Biochemist: The target is the hydrogenase maturation factor HypA from Fastidiosibacteraceae. The site mixes aromatic side chains on helices with polar and charged groups, so how does a binder cover the greasy surface without stranding groups that would rather stay in water? We start from a 92-residue minibinder.

The target sequence is MHEFSLCQSVITIVLDKAKSMGYEAQAVRQIELGVGQLAGVDIESMRFWFPVAAKDTPLVQSILNIAIKPAWAHCLTCTHDYQLSRFYDACPKCQSHDKEILTGQDMLVEKIEFVTSE

The starting binder is SYKELFEKVLKFYKRNPDKLDDVLGVVIHFGDELLVELVREVFKNSDDEEVLTVLVEEVDEEQAKKVLKILKEVRPSAAERFEELLKEKRAQ

The two are predicted to dock like this:
Amino acid sequence: MHEFSLCQSVITIVLDKAKSMGYEAQAVRQIELGVGQLAGVDIESMRFWFPVAAKDTPLVQSILNIAIKPAWAHCLTCTHDYQLSRFYDACPKCQSHDKEILTGQDMLVEKIEFVTSE
Amino acid sequence: SYKELFEKVLKFYKRNPDKLDDVLGVVIHFGDELLVELVREVFKNSDDEEVLTVLVEEVDEEQAKKVLKILKEVRPSAAERFEELLKEKRAQ
Repeated sequence: MHEFSLCQSVITIVLDKAKSMGYEAQAVRQIELGVGQLAGVDIESMRFWFPVAAKDTPLVQSILNIAIKPAWAHCLTCTHDYQLSRFYDACPKCQSHDKEILTGQDMLVEKIEFVTSE
Repeated sequence: SYKELFEKVLKFYKRNPDKLDDVLGVVIHFGDELLVELVREVFKNSDDEEVLTVLVEEVDEEQAKKVLKILKEVRPSAAERFEELLKEKRAQ
């Protein structure tokens, strides 16, 4: 996964959302990004590249905050729901690898905080 | 400035040599001058087959000419290898 391109995508999403909400783009102060445990994203790389990607944009002064979201699977053998950190983790109850991933594969802009000065 | 950006790119590459594709993507995004400076820095003291292979896949024809010119200046052995790899790709 190319974290610089992901940062560019986040910037585009935030700018579009700010516009649709009637805010000036420069009013964006903080961006809360939820990153799933299984999203295949290197968080340190995203933090490194975000200021580079934002430099020549209205978001140059904004702060990217990243929260890692746990991943959950449903065992298709014994129906146990379990948390996992890797795709290949087995069900802790029955040791089956036959599963459906329920959550934790996505990246989402969860919140945009705007400057509310005065 | 491109100097400050280049320093950040080099710092990232030195910390994350296995993320060369990401580094080249950033460099190419910001322009050919940054690409040339990265090639100069990487090849001044080494032949790196992996970097040459990724360069062949990522650069267009104008960028390839600029890369080749710098390679000939700083590392003639790498320049010869880069030309071989380009010819192999074009034959496919």

Structural biologist: The structures and binding effects I describe may be plausible, but all are predictions, not measurements. At the start, the binder's first helix sets Leu5 against target Val52, Val9 against target Trp49, and Phe12 against target Ser45, Phe48 and Trp49. From its second helix, Val26, His29 and Phe30 gather around target Phe4. In the loop between, binder Lys19 forms a salt bridge with target Asp42.

Biochemist: The first step makes G25E and H29Y in the binder's second helix. What happens?

Structural biologist: The modelled interface improves greatly. Gly25 has no stable partner, whereas Glu25 hydrogen-bonds to target His2 and Ser5 and lies against His2 and Phe4. Binder Tyr29 still touches target Phe4 but lacks the histidine's hydrogen bond to target Gln8, and binder Lys19 loses its packing against target Asp42. The glutamate's new contacts probably help, though neither substitution is tested alone. Both are carried forward.

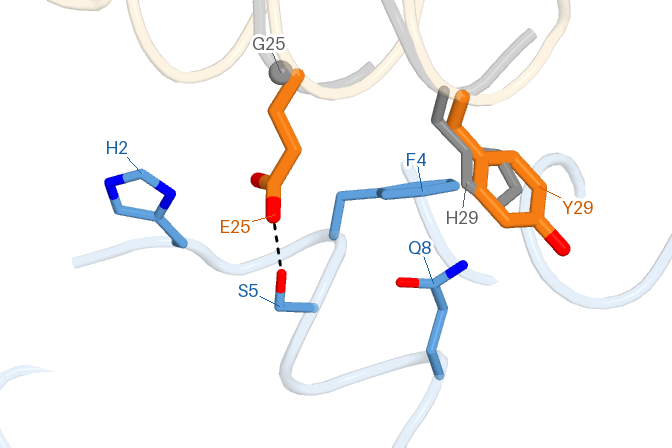
G25E and H29Y, with old side chains in gray, new ones in orange, and target His2, Phe4, Ser5 and Gln8 in blue. Dashes in these pictures mark polar contacts in a single prediction; the text counts only contacts that most of the models share.

Biochemist: What about Y29M with F30V?

Structural biologist: That pair is expected to reduce affinity sharply. Binder Tyr29 and Phe30 both rest on target Phe4, and Phe30 also reaches target Val52. The variant cannot be placed reliably on the target. Both replacements are hydrophobic, so I infer that ring shape or size matters here.

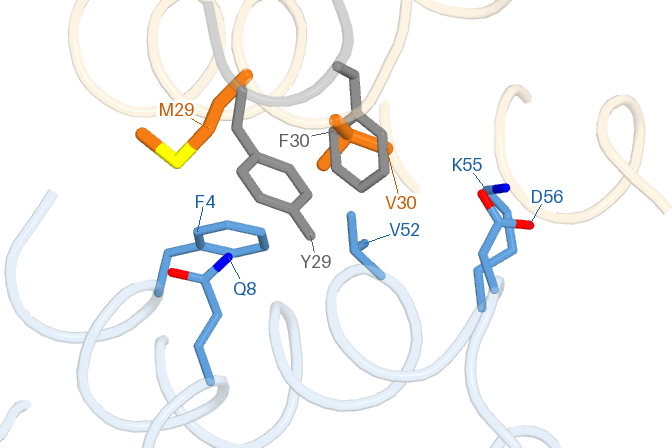
F30V and Y29M, shown with target Phe4, Gln8, Val52, Lys55 and Asp56.

Biochemist: And K8Q together with Y29I?

Structural biologist: The modelled interface deteriorates badly. In the best design so far, Lys8 lies against target Phe48 and Tyr29 against target Phe4. With no dependable arrangement for the variant, its contacts are unknown. Branched isoleucine may be a poor stand-in for a flat ring, but losing the lysine could also matter.

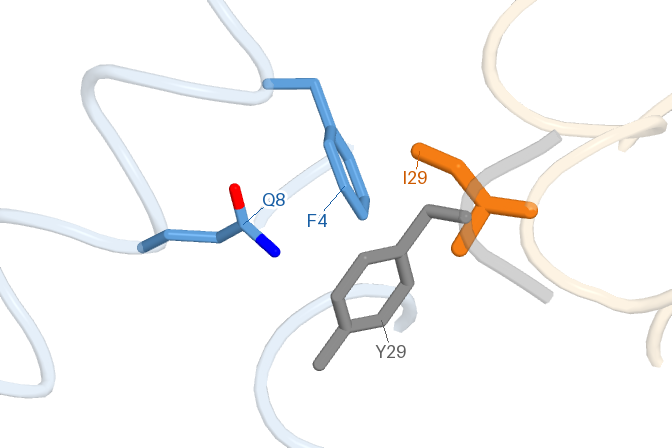
Y29I beside target Phe4 and Gln8.

Biochemist: How do K19Y, V26M and Y29Q fare?

Structural biologist: They are expected to reduce affinity greatly, and no trustworthy complex emerges. Tyrosine cannot reproduce the salt bridge from binder Lys19 to target Asp42. Methionine is longer than the valine that fits against target Phe4 and Trp49, and glutamine removes a ring from beside Phe4. Any of these could be responsible.

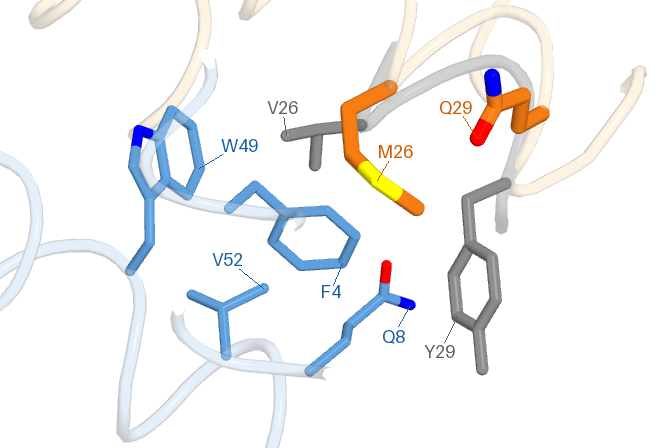
V26M and Y29Q, laid onto the earlier design's pose, with target Phe4, Gln8, Trp49 and Val52.

Biochemist: The next step combines L5I, V9L and V26I. What is the result?

Structural biologist: The modelled interface deteriorates severely. Binder Leu5 meets target Val52, while binder Val9 and Val26 both meet target Trp49. These substitutions only move a branch or add a carbon, yet the binder's position becomes uncertain. That suggests a close fit in which shape counts as well as hydrophobicity.

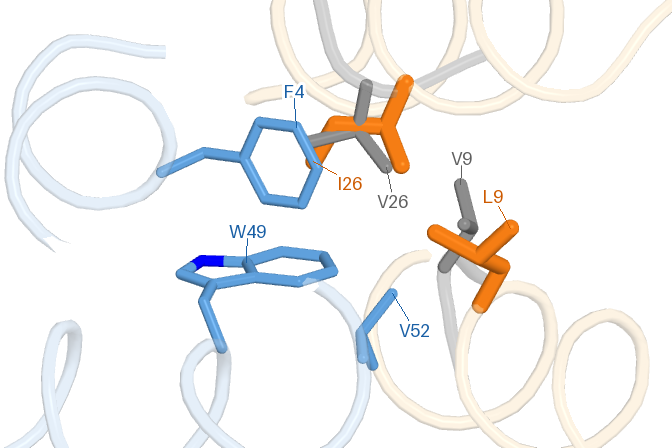
V26I and V9L near target Phe4, Trp49 and Val52.

Biochemist: What does D22V do on its own?

Structural biologist: It is expected to enhance affinity. Asp22, in the binder's second helix, sits near target Glu3, another negative charge. Valine removes that pairing and packs against target Trp49, and both effects probably help. Binder Lys19 gains a salt bridge to target Glu3 and packing on Asp42, while losing its hydrogen bond to target Ser45. Binder Glu25 trades its hydrogen bond to target His2 for one to the backbone of target Ser5. Val22 joins the best design so far.

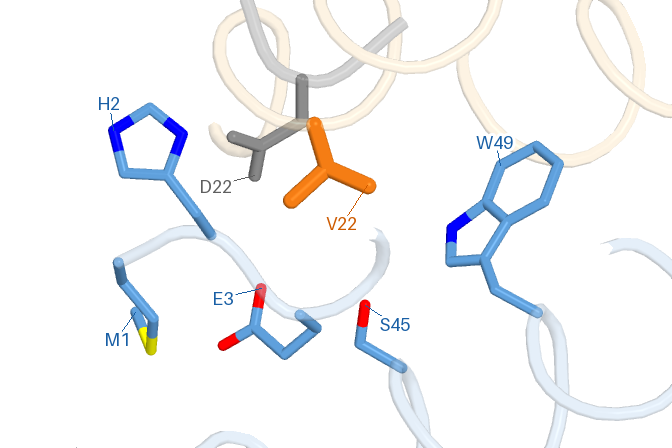
D22V with target Met1, His2, Glu3, Ser45 and Trp49.

Biochemist: What follows from F12E, E25N and Y29N?

Structural biologist: The modelled interface deteriorates sharply, leaving no credible placement. A carboxylate replaces the binder ring that covers target Phe48 and Trp49, which is probably costly. The short asparagines may also fail to reach target Ser5 and Gln8, which in the best design so far hydrogen-bond to binder Glu25 and Tyr29, respectively.

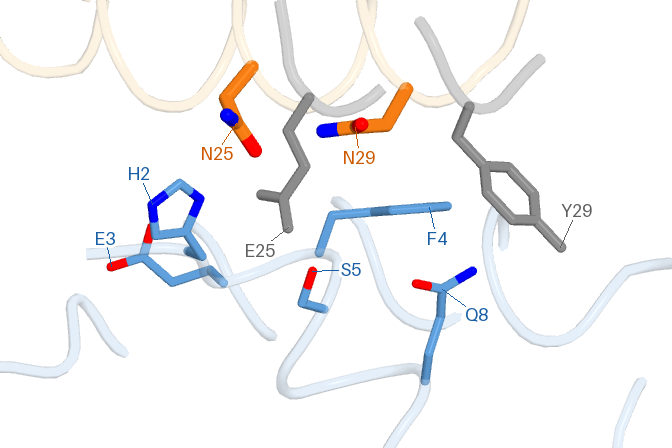
E25N and Y29N, superimposed on the earlier design's pose, with target His2, Phe4, Ser5 and Gln8.

Biochemist: And E58T, in the binder's fourth helix?

Structural biologist: Predicted affinity is essentially unchanged. Neither glutamate nor threonine keeps a lasting contact with the target, which would explain the indifference. The substitution is not kept.

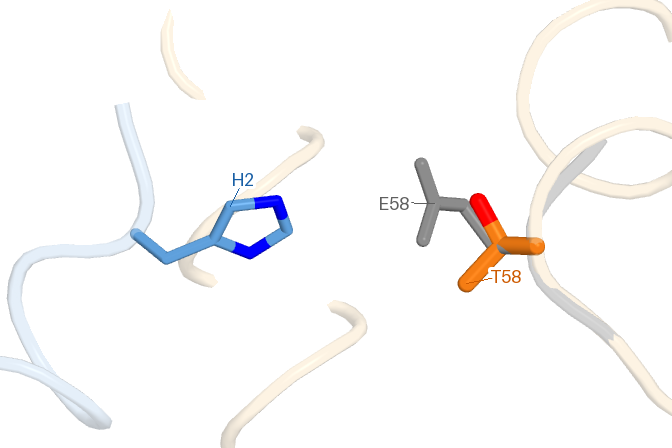
E58T, shown with target His2.

Biochemist: What about F12L, E25P and F30E together?

Structural biologist: They are expected to reduce affinity substantially, and the bound arrangement is unresolved. Binder Phe12 gives up its ring beside target Phe48 and Trp49. Proline cannot make the glutamate's hydrogen bonds to target Ser5 and may distort the helix, while binder Glu30 brings charge to where a ring meets target Phe4 and Val52. The effects cannot be separated here.

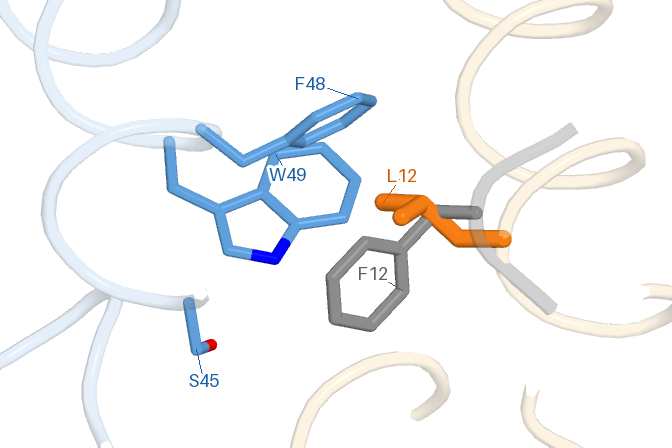
F12L, laid onto the earlier design's pose, with target Ser45, Phe48 and Trp49.

Biochemist: How does V22F compare with the best design so far?

Structural biologist: The modelled interface deteriorates greatly. Binder Val22 sits against target Trp49, but with phenylalanine there is no convincing fit. As this is the only substitution, I suspect that the space between Trp49 and the target's amino terminus is too small for the ring.

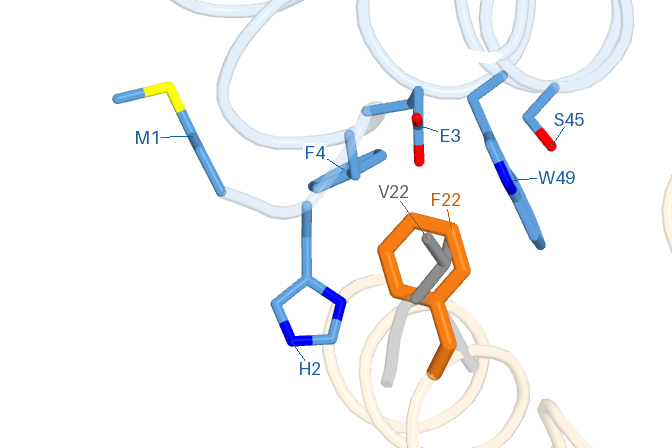
V22F with target Met1, His2, Glu3, Phe4, Ser45 and Trp49.

Biochemist: And S1T with F30M?

Structural biologist: This step is expected to reduce affinity by a wide margin, and its contacts cannot be assigned. Binder Ser1 only grazes target Lys55, whereas binder Phe30 packs against target Phe4 and Val52. Swapping that ring for a flexible chain is the likelier cause, though it is not isolated.

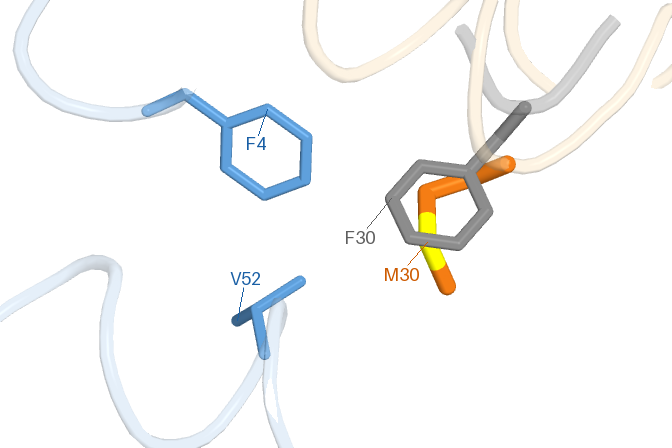
F30M beside target Phe4 and Val52.

Biochemist: What happens with K19Q, V22S and V26A?

Structural biologist: The modelled interface improves. Binder Lys19 gives up salt bridges to target Glu3 and Asp42, and Gln19 instead hydrogen-bonds to target Glu3, Ser45 and Trp49. Binder Ser22 keeps the valine's contact with target Trp49, also touches Phe4, and hydrogen-bonds to the backbone of target Met1, Glu3 and Phe4. Binder Ala26, though smaller, still meets both of those rings.

Elsewhere, binder Tyr2 and Leu5 gain packing on target Lys55, Tyr2 hydrogen-bonds to target Asp56, and binder Glu25 loses its bond to the backbone of target Ser5. A small hydroxyl side chain seems suited to the target's amino-terminal backbone, but the credit belongs to the set. All three substitutions are carried forward.

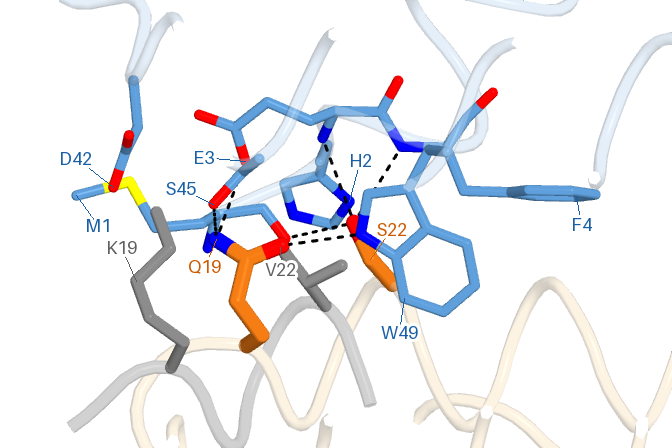
V22S and K19Q with target Met1, Glu3, Phe4, Asp42, Ser45 and Trp49.

Biochemist: From there, what do E25H and A26I do?

Structural biologist: They are expected to reduce affinity strongly, with no reliable complex to inspect. Histidine may not reproduce the hydrogen bonds from binder Glu25 to target His2 and Ser5. Isoleucine may crowd target Phe4 and Trp49, where alanine and valine both fit.

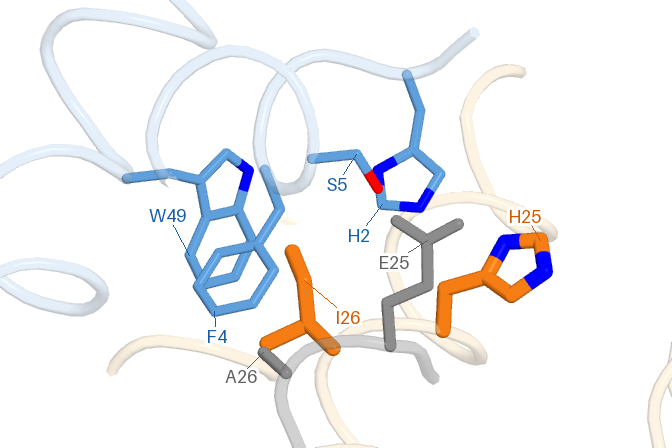
A26I and E25H near target His2, Phe4, Ser5 and Trp49.

Biochemist: And V23Y with Y29D?

Structural biologist: The modelled interface deteriorates drastically. Binder Val23 touches target Trp49 and binder Tyr29 covers target Phe4, but the variant has no well-defined position. Extra bulk against the tryptophan or a charge against the phenylalanine could each account for that.

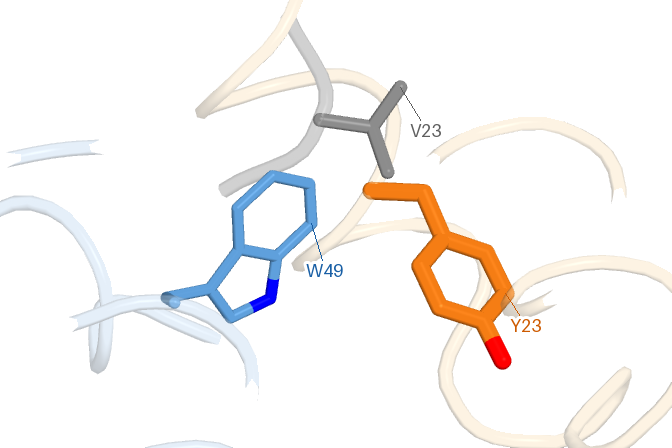
V23Y beside target Trp49.

Biochemist: What does F12L do by itself?

Structural biologist: It is expected to reduce affinity greatly. Binder Phe12 spans target Ser45, Phe48 and Trp49, and this substitution alone is enough to leave the docking uncertain. Leucine is hydrophobic too, so the broad aromatic face is probably what suits this patch.

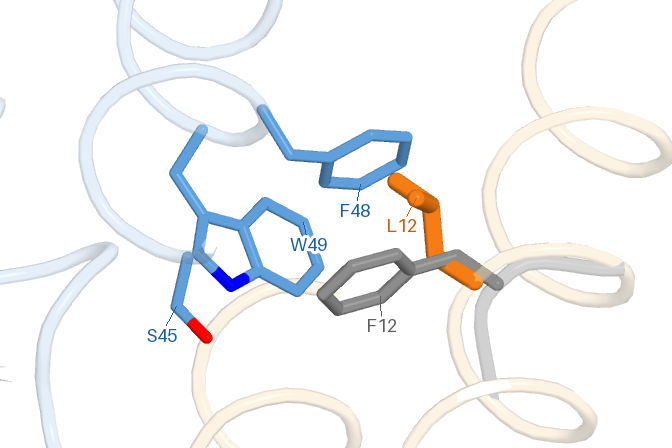
F12L, overlaid on the earlier design's pose, with target Ser45, Phe48 and Trp49.

Biochemist: What if F12L comes with E58M?

Structural biologist: Again the modelled interface deteriorates severely, without a clear bound arrangement. Binder Glu58 only brushes target His2, and methionine there offers no rescue. Losing the ring against target Phe48 and Trp49 is a sufficient explanation.

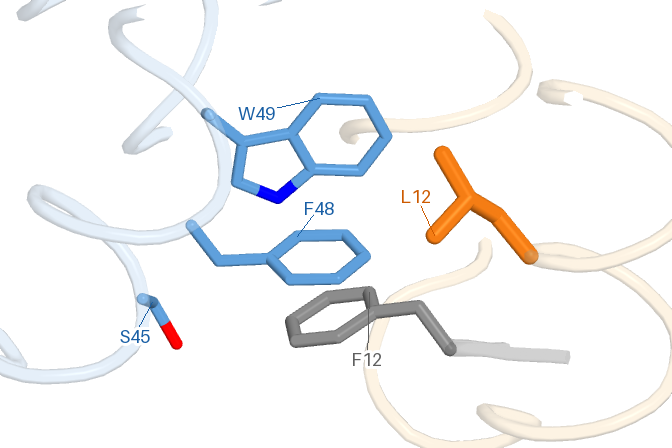
F12L with target Ser45, Phe48 and Trp49.

Biochemist: And F12L with Y29I?

Structural biologist: The combination is expected to reduce affinity steeply. It removes binder rings from both the target's Phe48 and Trp49 patch and its Phe4, and no dependable placement remains. Since F12L is so damaging alone, this says little about isoleucine at binder position 29.

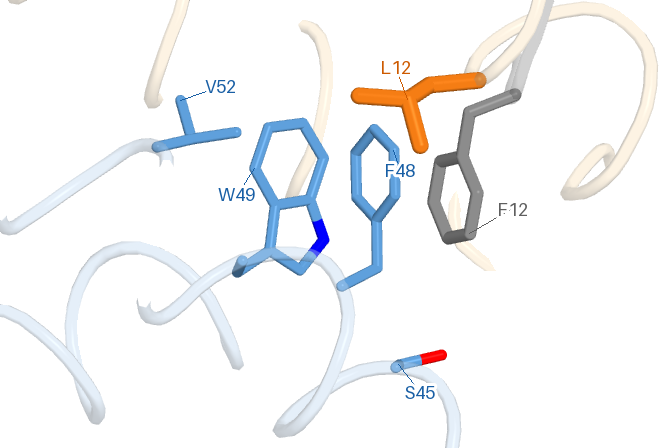
F12L, laid onto the earlier design's pose, with target Ser45, Phe48, Trp49 and Val52.

Biochemist: How about D21F with S22V?

Structural biologist: The modelled interface deteriorates greatly. Binder Asp21 rests against target His2, whereas Phe21 finds no steady partner. Binder Val22 touches target Trp49 but lacks the serine's backbone hydrogen bonds and its packing on target Phe4. Binder Lys8 also loses contact with target Phe48, and binder Phe12 with target Ser45, although binder Asp18 no longer sits near the like-charged target Asp42. Valine does better than aspartate at position 22 in the earlier setting, so serine may simply be better still here, but D21F could share the blame.

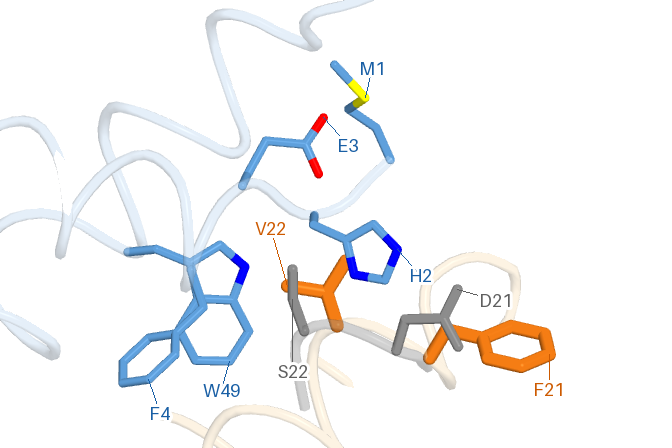
S22V and D21F with target Met1, His2, Glu3, Phe4 and Trp49.

Biochemist: Which design is best overall?

Structural biologist: The one carrying K19Q, D22S, G25E, V26A and H29Y relative to the start. Together they are expected to enhance affinity greatly, and the interface is predicted with confidence.

Its sequence is SYKELFEKVLKFYKRNPDQLDSVLEAVIYFGDELLVELVREVFKNSDDEEVLTVLVEEVDEEQAKKVLKILKEVRPSAAERFEELLKEKRAQ

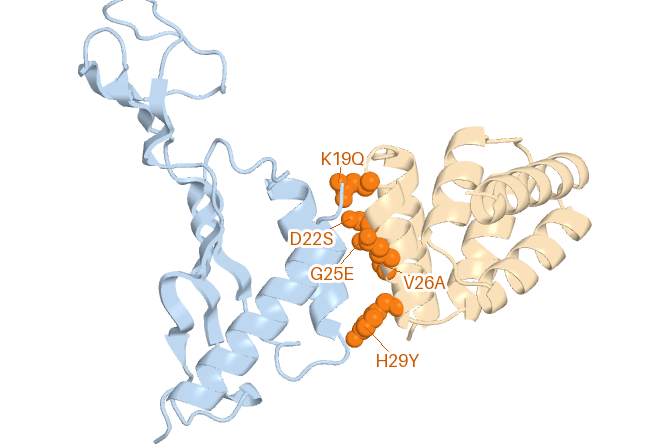
The whole final complex, with the target in pale blue, the binder in pale orange and side chains that differ from the start as orange spheres.

Biochemist: So what does this target want from a binder?

Structural biologist: The predictions favor a closely fitted hydrophobic cover over target Phe4, Phe48, Trp49 and Val52. On the binder, that means aromatic rings at Phe12, Tyr29 and Phe30, with aliphatic Leu5, Val9, Val23 and Ala26 filling in. The case for a ring is firmest at position 12, since positions 29 and 30 change only alongside others.

Beside that cover, they favor polar side chains with matching partners: binder Gln19 for target Glu3, Ser45 and Trp49, a small binder Ser22 for the target's amino-terminal backbone, and binder Glu25 for target His2 and Ser5. On the binder, they disfavor a negative charge or a large ring at position 22, replacement of the aromatic rings and, less certainly, extra bulk at positions 9, 23 and 26.